# Ribonuclease H and a Helical Minibinder: Notes on One Design Run

The target is ribonuclease H from *Oikopleura dioica*, possibly one domain of it: MPFVERYDRLWVDENDYLRDRRGWFICYTDGSCKGNHQRGIRFSGSGVHFGYRKEIIRPCHTYNPRVSTNQHAELKAALLAIRHAEKYNLDRLQIRTDSQFLIDMIPHRSYGGNMVSHLAEIVDEISYLMNYVDVEFVHVPAHRNENGNDRADYLAKRAADIHRERSLQ

The starting binder is a 70-residue minibinder: MERLLEYARRIPESLEDFRRFLSMAAELVDEEGKSKGMSPEEIAKRYQDILYAVHKEIRREIRRRRRRSQ

Co-folded model of the target and the binder:
Amino acid sequence: MPFVERYDRLWVDENDYLRDRRGWFICYTDGSCKGNHQRGIRFSGSGVHFGYRKEIIRPCHTYNPRVSTNQHAELKAALLAIRHAEKYNLDRLQIRTDSQFLIDMIPHRSYGGNMVSHLAEIVDEISYLMNYVDVEFVHVPAHRNENGNDRADYLAKRAADIHRERSLQ
Amino acid sequence: MERLLEYARRIPESLEDFRRFLSMAAELVDEEGKSKGMSPEEIAKRYQDILYAVHKEIRREIRRRRRRSQ
Repeated sequence: MPFVERYDRLWVDENDYLRDRRGWFICYTDGSCKGNHQRGIRFSGSGVHFGYRKEIIRPCHTYNPRVSTNQHAELKAALLAIRHAEKYNLDRLQIRTDSQFLIDMIPHRSYGGNMVSHLAEIVDEISYLMNYVDVEFVHVPAHRNENGNDRADYLAKRAADIHRERSLQ
Repeated sequence: MERLLEYARRIPESLEDFRRFLSMAAELVDEEGKSKGMSPEEIAKRYQDILYAVHKEIRREIRRRRRRSQ
């Protein structure tokens, strides 16, 4: 199977989802943020890759540069992945990311103090959804050229480009 | 811990219900930390451990209810 050979030790199930040897659903998430913060211009977006027939491209919802950030895009990508898993009954989900920010997020899952409110809202929803989906976060190094992570990066960059293109309309 | 797990078995009905539960859990951990002189790092880890246990208990209860309804 071509997809299996692209994903070392992963396989593609009958519904086109990537799975590991334990049977966990596997996805890759990434965020992208482009632009010049000093000019108050930021374009961002989120990408999720569950497999080549199961992908999400989501541009940021606002042009406010305090919200349209890389951290927001990375958290949103994780939220989109978990929302998808809950909706389609993917009960065990491993999220692969090159973001150390997301990996360190566990202390922030229920954080109400020092996190800005729009990030806290995403973290709270992720935590709520983890009542329904067993989620595991795994760090993958950006420099290893892993096909799934490269694909998630592409999707996030496309999302940021769409965000920018919409601003010209 | 046991009181939080018993509360969690009710299964929060909404994000807003879960936020209230999380606020309650945070207050309890802050009170525990103050009374025991815990560092901020120790308090955060304690909260993380509690949340992990709560998620696991809620998922277990959801699965248990689905078996009975099927």

Every structure and every binding effect described here is inferred by computation, not observed in an experiment.

## L to Y at position 51

The first design changes L to Y at position 51, on the binder's helix 3. In the starting design, L51 makes only marginal contact with the target's S127.

The variant's engagement with the target likely fades, and by a large margin, so the starting design remains the running best. Y51 actually touches S127 more fully than L51 did, while the binder's Y47 loses its hydrogen bond to the target's S110. Y is bulkier than L and may fit poorly in these surroundings, but the contacts alone don't explain so large a drop.

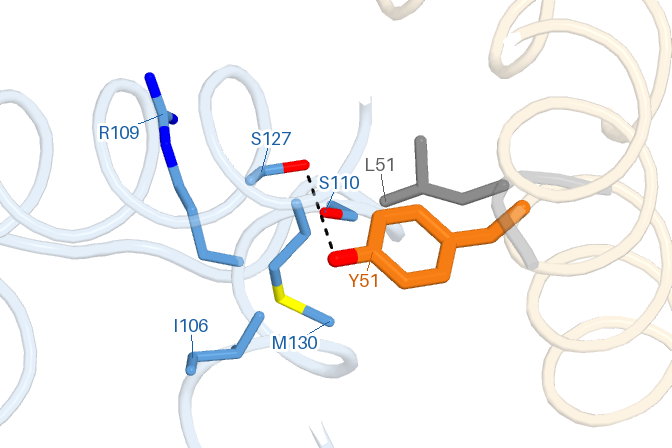
Close-up of L to Y at position 51, with the old side chain in gray, the new one in orange and target residues I106, R109, S110, S127 and M130 in blue. The close-ups each come from a single predicted structure, whose polar contacts are dashed; the text follows the consensus of the predictions, so the two can differ.

## P to G at position 12, with L to V at position 15

This design carries two mutations near the start of helix 2. P12, in the loop before the helix, lightly brushes the target's Y128, N131 and Y132. L15, on the helix itself, rests against D124, E125 and Y128.

I'd call the pair a clear loser for binding the target, as far as the model can tell, and the running best is unchanged. The model gives no dependable placement for either new residue. Both lose bulk, and G also makes a loop more flexible, so a weaker hold on the target's helix is a reasonable inference. The two effects can't be separated here.

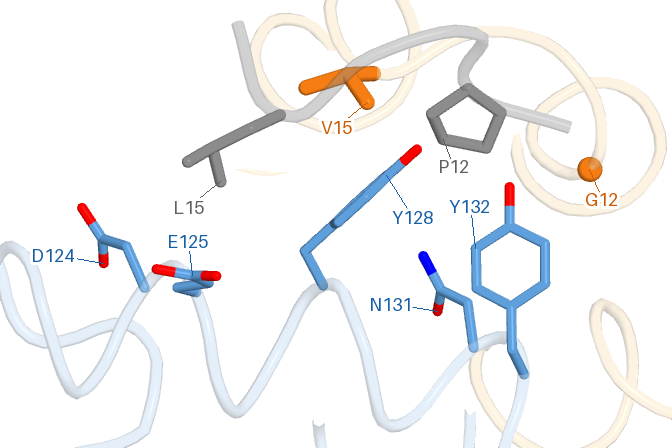
Close-up of P to G at position 12 and L to V at position 15, with the variant laid onto the earlier design's pose, near target residues D124, E125, Y128, N131 and Y132.

## R to H at position 59

R59 sits on helix 3 and does several jobs at once. Its side chain hydrogen-bonds to the backbone of the target's M130, lies against N131 and D134, and forms a salt bridge with D134. The mutation replaces it with H.

The variant's predicted affinity for the target decreases sharply, and the running best stays put. No reliable position emerges for H59. H is shorter than R and usually carries little positive charge at neutral pH, so it is probably a poor substitute beside the acidic D134.

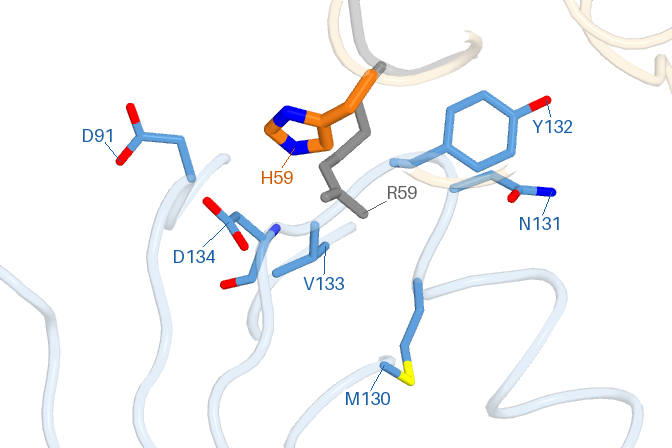
Close-up of R to H at position 59, near target residues D91, M130, N131, Y132, V133 and D134.

## Q to E at position 48, with I to L at position 62

Both mutations lie on helix 3. Q48 only grazes the target's P107, whereas I62 makes a firmer contact with Y132.

What is modeled in this case is a double mutation, and it appears to impair binding to the target badly. The running best is kept. Neither new side chain can be placed with confidence. E brings a negative charge to position 48 and L is a near relative of I, so E looks the likelier problem, but this design alone can't show it.

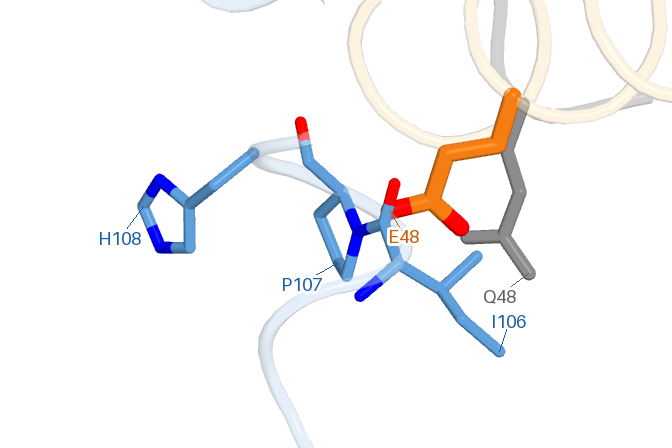
Close-up of Q to E at position 48, with the variant laid onto the earlier design's pose, near target residues I106, P107 and H108.

## R to A at position 67

R67 lies near the end of helix 3 and has no lasting contact with the target. The mutation trims it to A, removing both length and charge.

The variant's engagement with the target likely remains steady, so the running best is not replaced. A67 doesn't touch the target either, which fits the result. Y47 again loses its hydrogen bond to S110, this time without a noticeable penalty, which suggests that this bond matters little by itself.

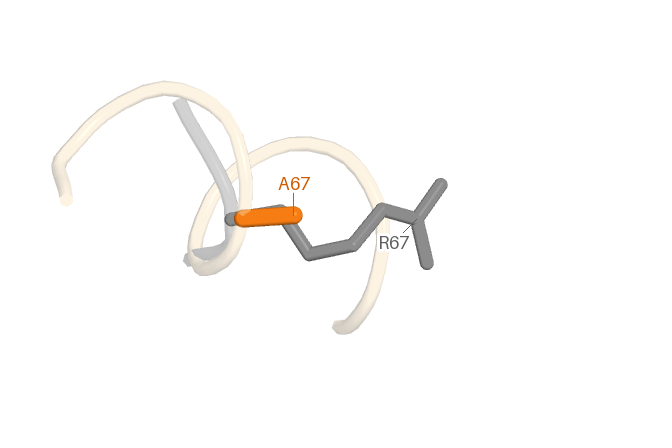
Close-up of R to A at position 67, where no target residue is close enough to be drawn.

## P to E at position 12

Here position 12 changes alone, from P to E. The old P12 has slight contact with the target's Y128, N131 and Y132.

I'd call this mutation a loser for binding the target, with a large predicted loss, and the running best carries on. The model doesn't settle on a trustworthy pose. E is charged and lacks the rigid ring of P, so it may disturb the loop leading into helix 2. P12's few contacts wouldn't have suggested such sensitivity.

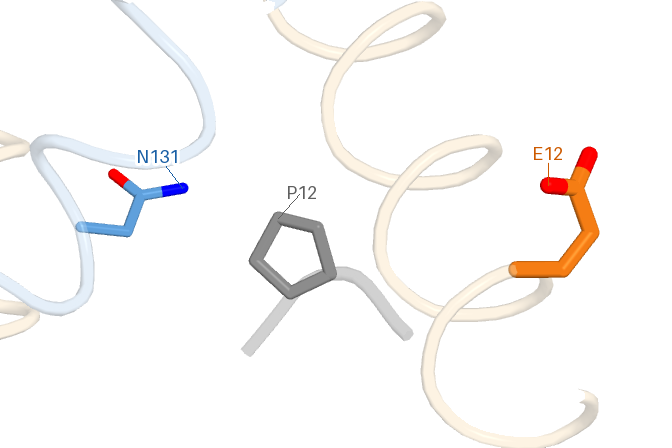
Close-up of P to E at position 12, with the variant laid onto the earlier design's pose, near target residue N131.

## E to M at position 13, with Y to K at position 47

E13, in the loop before helix 2, has a faint contact with the target's Y128. Y47, on helix 3, touches S110 and hydrogen-bonds to it. They become M and K.

The variant's predicted affinity for the target decreases by a wide margin, and the running best is retained. The whole binder shifts. M13 gains a hydrogen bond from its backbone to Y128, and K47, L22, A26 and L51 now contact the target's Y111. In exchange, L15 and R19 let go of D124, and F18 lets go of N131. The new contacts evidently don't make up for the old ones in the model, though which mutation drives the shift is unclear.

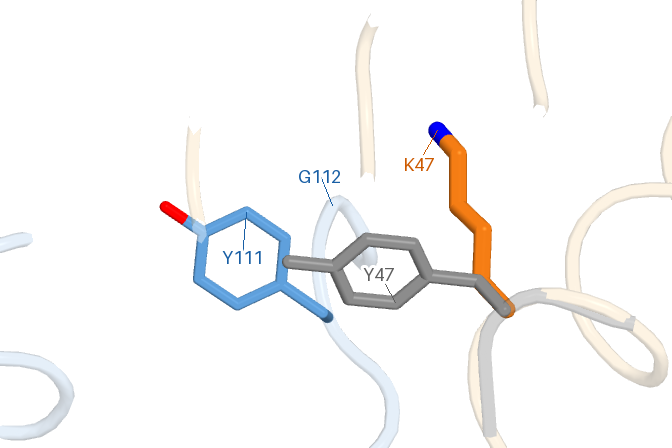
Close-up of Y to K at position 47, with the old binder laid onto the new pose, near target residues Y111 and G112.

## L to G at position 15, with R to D at position 19

These two helix 2 residues share the target's D124. L15 packs against it as well as against E125 and Y128, while R19 forms a salt bridge with it.

What is modeled in this case is a double mutation, and it appears to impair binding to the target severely. The running best doesn't change. Neither residue has a dependable pose. G15 has no side chain to offer, and D19 would set a negative charge near an acidic residue, so either could plausibly do harm. Their shares remain unknown.

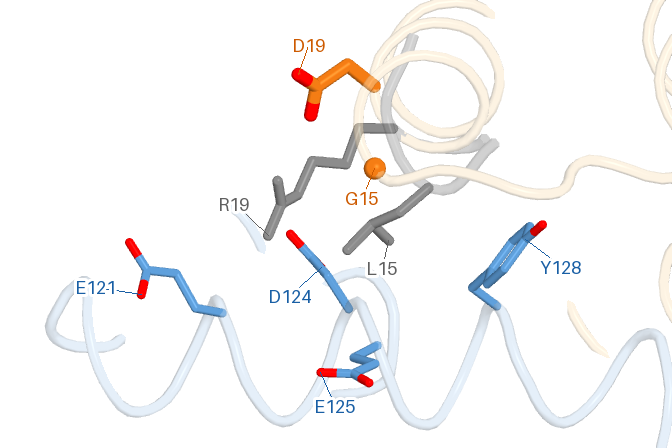
Close-up of L to G at position 15 and R to D at position 19, with the variant laid onto the earlier design's pose, near target residues E121, D124, E125 and Y128.

## I to L at position 62

Now the position 62 mutation appears by itself. I62, on helix 3, leans on the target's Y132.

The variant's engagement with the target likely remains steady, and the running best stays as it is. L62 keeps the contact with Y132, as expected from a side chain of the same size and greasiness. The comparison is useful: since L is tolerated here alone, the earlier collapse of the pair probably owes more to E at position 48.

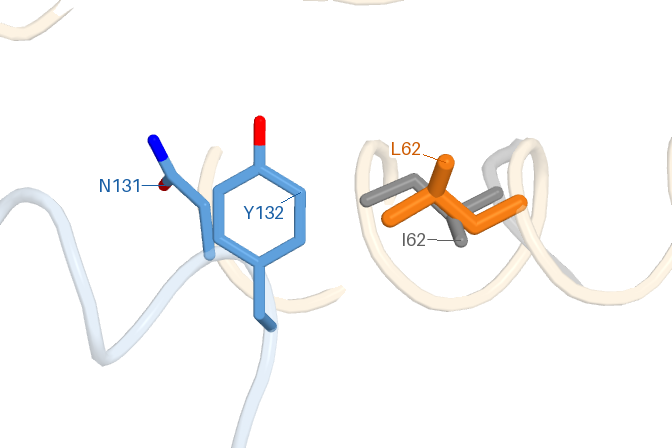
Close-up of I to L at position 62, near target residues N131 and Y132.

## F to M at position 18, with L to M at position 22

F18 sits in the middle of helix 2's contact face, against the target's S127, Y128 and N131. L22, one turn further along, touches S110. Both become M.

I'd call the pair a loser for binding the target, with a large predicted drop, so the running best is untouched. The model can't place either M reliably. M is greasy but flexible and has no aromatic ring, so it may fill F18's place less well. Position 22 could contribute too, as the two are not tested apart.

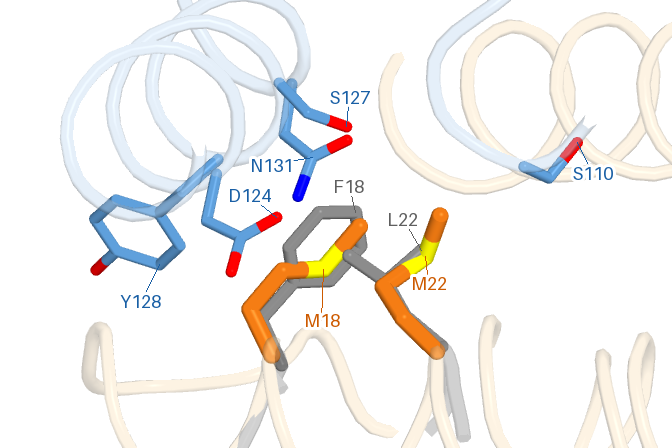
Close-up of F to M at position 18 and L to M at position 22, near target residues S110, D124, S127, Y128 and N131.

## Q to V at position 48

Position 48 returns, this time changing from Q to V. Q48 has just a passing contact with the target's P107.

The variant's affinity for the target is predicted to increase, and this design becomes the running best. V48 settles against both P107 and H108. A small greasy side chain probably suits the neighborhood of P107 better than polar Q does.

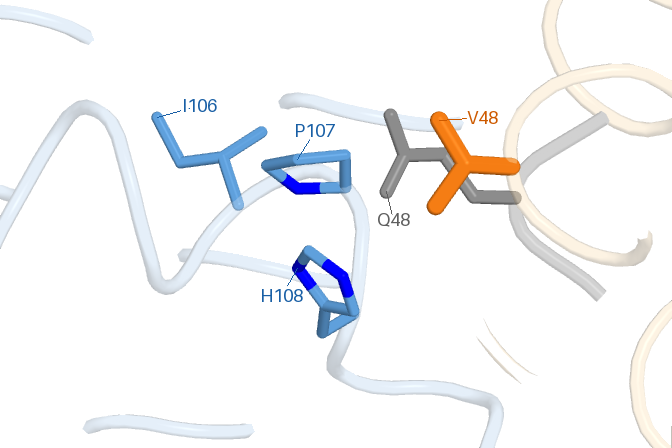
Close-up of Q to V at position 48, near target residues I106, P107 and H108.

## R to H at position 59, with V at position 48

The same R to H mutation is now made on the new running best. There R59 holds its hydrogen bond to the backbone of M130 and its salt bridge with D134, and it also lies against N131, Y132 and V133.

What is modeled in this case appears to impair binding to the target, though less drastically than on the starting design. The running best is kept. This time H59 can be placed: it hydrogen-bonds to the target's D91 and touches Y132, V133 and D134. The binder's K56 picks up a salt bridge with D134, which evidently doesn't fully compensate. Losing R's charge and reach remains the likely reason.

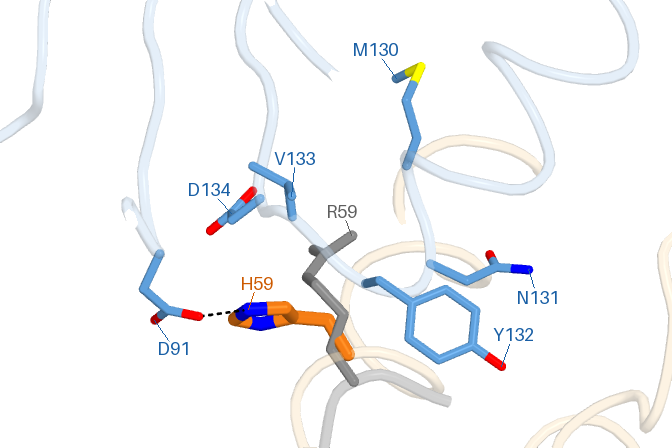
Close-up of R to H at position 59 in the design carrying V48, near target residues D91, M130, N131, Y132, V133 and D134.

## R to M at position 66

R66, late in helix 3, makes no steady contact with the target. The mutation swaps its charged side chain for greasy M.

The variant's engagement with the target likely fades, and strongly, leaving the running best in place. M66 has no reliable pose. Nothing in the contacts explains this, and the tolerated change at nearby R67 makes it more puzzling.

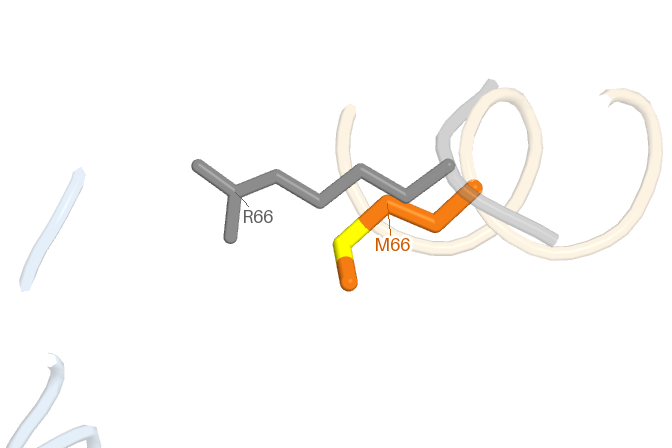
Close-up of R to M at position 66, with the variant laid onto the earlier design's pose, where no target residue is close enough to be drawn.

## A to R at position 44, with R to H at position 59

A44, near the start of helix 3, packs against the target's Y111. R59 has the same M130, D134 and neighboring contacts as before. They become R and H.

I'd call this pair a loser for binding the target, with a large predicted loss, and the running best holds. R44 finds no steady partner, and H59 retains contact with N131, Y132 and V133 but not D134. R63 gains a salt bridge with the target's D91. The missing R59 salt bridge likely contributes, as H at position 59 also does poorly alone. What R44 adds is not isolated.

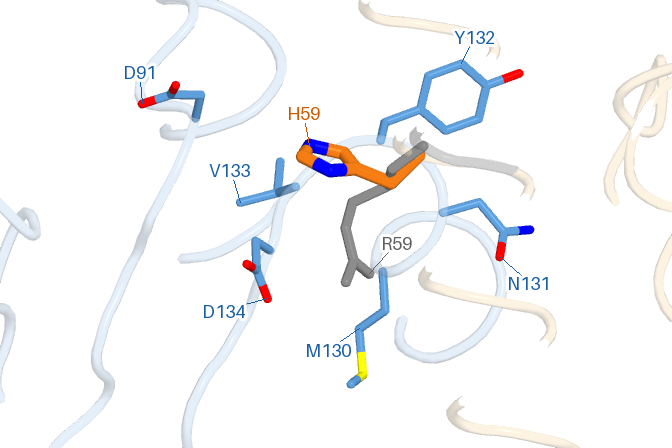
Close-up of R to H at position 59 in the design that also carries R44, near target residues D91, M130, N131, Y132, V133 and D134.

## L to M at position 15, with D to L at position 30

L15 again covers D124, E125 and Y128 on the target. D30, at the far end of helix 2, hydrogen-bonds to Y111. They become M and L.

The variant's predicted affinity for the target decreases greatly, so the running best remains. Neither replacement has a trustworthy pose. L30 can't make the side-chain hydrogen bond that D30 could, which may matter, but the change at position 15 could be equally to blame.

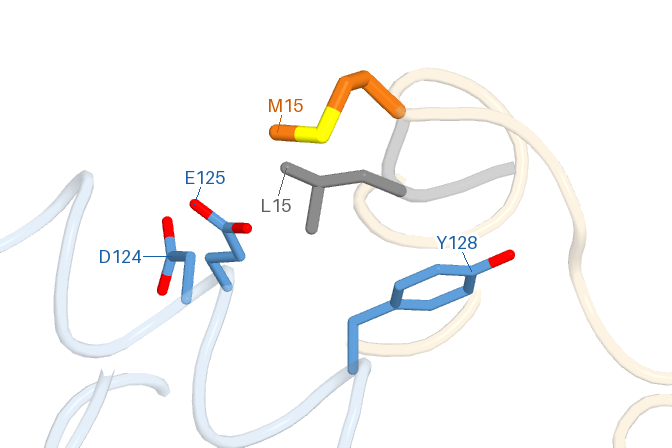
Close-up of L to M at position 15, with the variant laid onto the earlier design's pose, near target residues D124, E125 and Y128.

## A to R at position 44, with L to Y at position 51

Two helix 3 mutations seen before now come together. A44 packs on the target's Y111, and L51 lightly touches P107 and S127.

What is modeled in this case appears to enhance binding to the target by a large margin, and the design becomes the running best. R44 reaches both H108 and Y111, while Y51 packs on P107 and S127 and hydrogen-bonds to S127. R19 gives up its salt bridge with D124 and ends up near the target's like-charged R109. The larger side chains probably cover more of the target. Neither mutation is tested alone on this background, so the credit belongs to the pair.

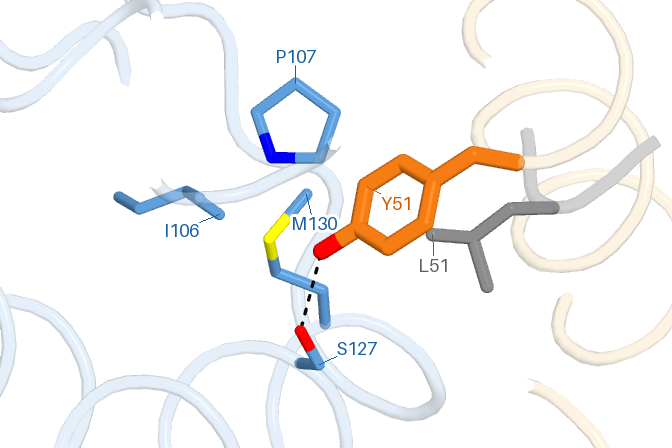
Close-up of L to Y at position 51 in the design that also carries R44, near target residues I106, P107, S127 and M130.

## S to A at position 14, with H to N at position 55

S14, in the loop before helix 2, has a weak contact with the target's Y128. H55, on helix 3, hydrogen-bonds to the backbone of S127 and lies against M130 and N131. They become A and N.

The variant's engagement with the target likely fades, again by a lot, and the running best is unchanged. No dependable placement emerges for either residue. N is polar like H but smaller and without the aromatic ring, so it may cover M130 and N131 less well. Any effect of A14 is mixed in.

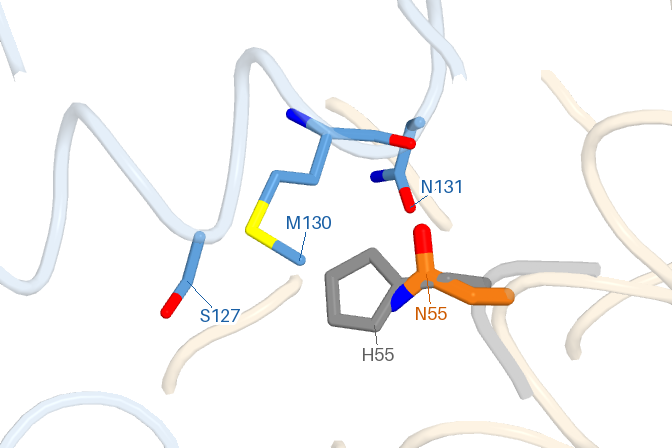
Close-up of H to N at position 55, with the variant laid onto the earlier design's pose, near target residues S127, M130 and N131.

## R to M at position 19

In the running best, R19 still touches the target's D124 but also sits close to R109, a charge of the same sign. The mutation to M removes the charge.

I'd call this mutation neutral for binding the target, on the model's evidence, so the running best is not replaced. M19 keeps the contact with D124. Losing an attraction to D124 and a repulsion from R109 may roughly cancel. L22 and Y47 regain contact with S110, while A26 loses it.

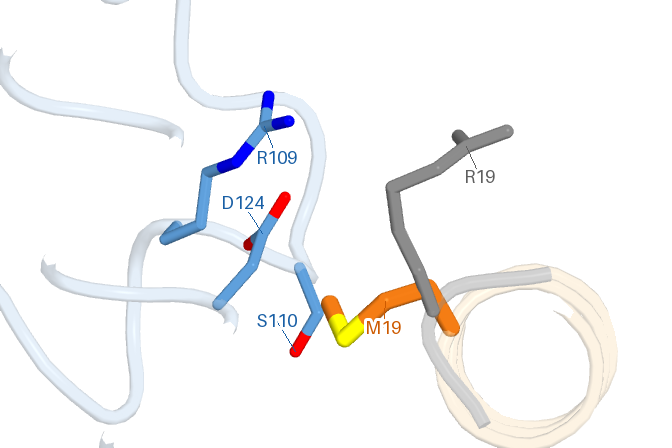
Close-up of R to M at position 19, near target residues R109, S110 and D124.

## The final design

The overall best is the design with R44, V48 and Y51, predicted to bind far better than the starting one: MERLLEYARRIPESLEDFRRFLSMAAELVDEEGKSKGMSPEEIRKRYVDIYYAVHKEIRREIRRRRRRSQ

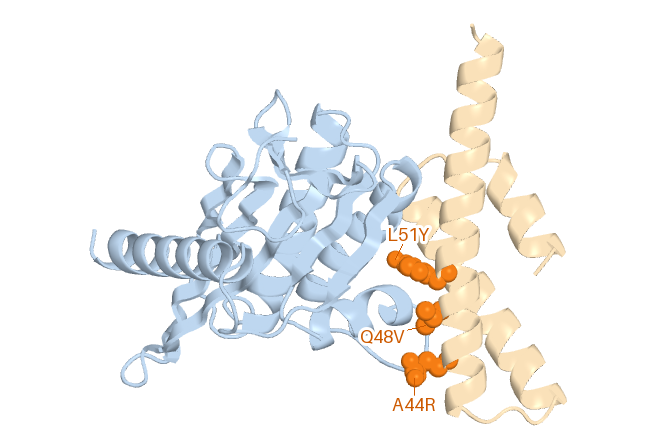
The whole final complex, with the target in pale blue, the binder in pale orange and the side chains that differ from the start, at positions 44, 48 and 51, as orange spheres.

## What this target wants from a binder

The predictions favor two binder helices gripping the target's 106 to 137 stretch. On helix 2, they favor keeping L at position 15 and F at position 18, greasy side chains that cover D124, E125, Y128 and N131. Every replacement there does badly, but always alongside a second mutation, so the evidence is suggestive. Position 19 is more forgiving: M does as well as R, while D fails only in company with G15.

On helix 3, position 48 favors small, greasy V beside P107 and H108, and E is best avoided. R44 and Y51 are favored together with V48; each also appears in a failed design, so neither is a safe choice on its own. Position 59 wants R, with its charge near D134 and its hydrogen bond to the backbone of M130, and H falls short in all three designs that try it. H55 looks worth keeping, with some doubt because N is tried only alongside A14. Position 62 needs a greasy side chain against Y132, and I or L will do.

Finally, few contacts don't guarantee freedom to change. P12 and R66 barely meet the target or miss it, yet altering them is predicted to be costly, while R67 can be trimmed without apparent harm.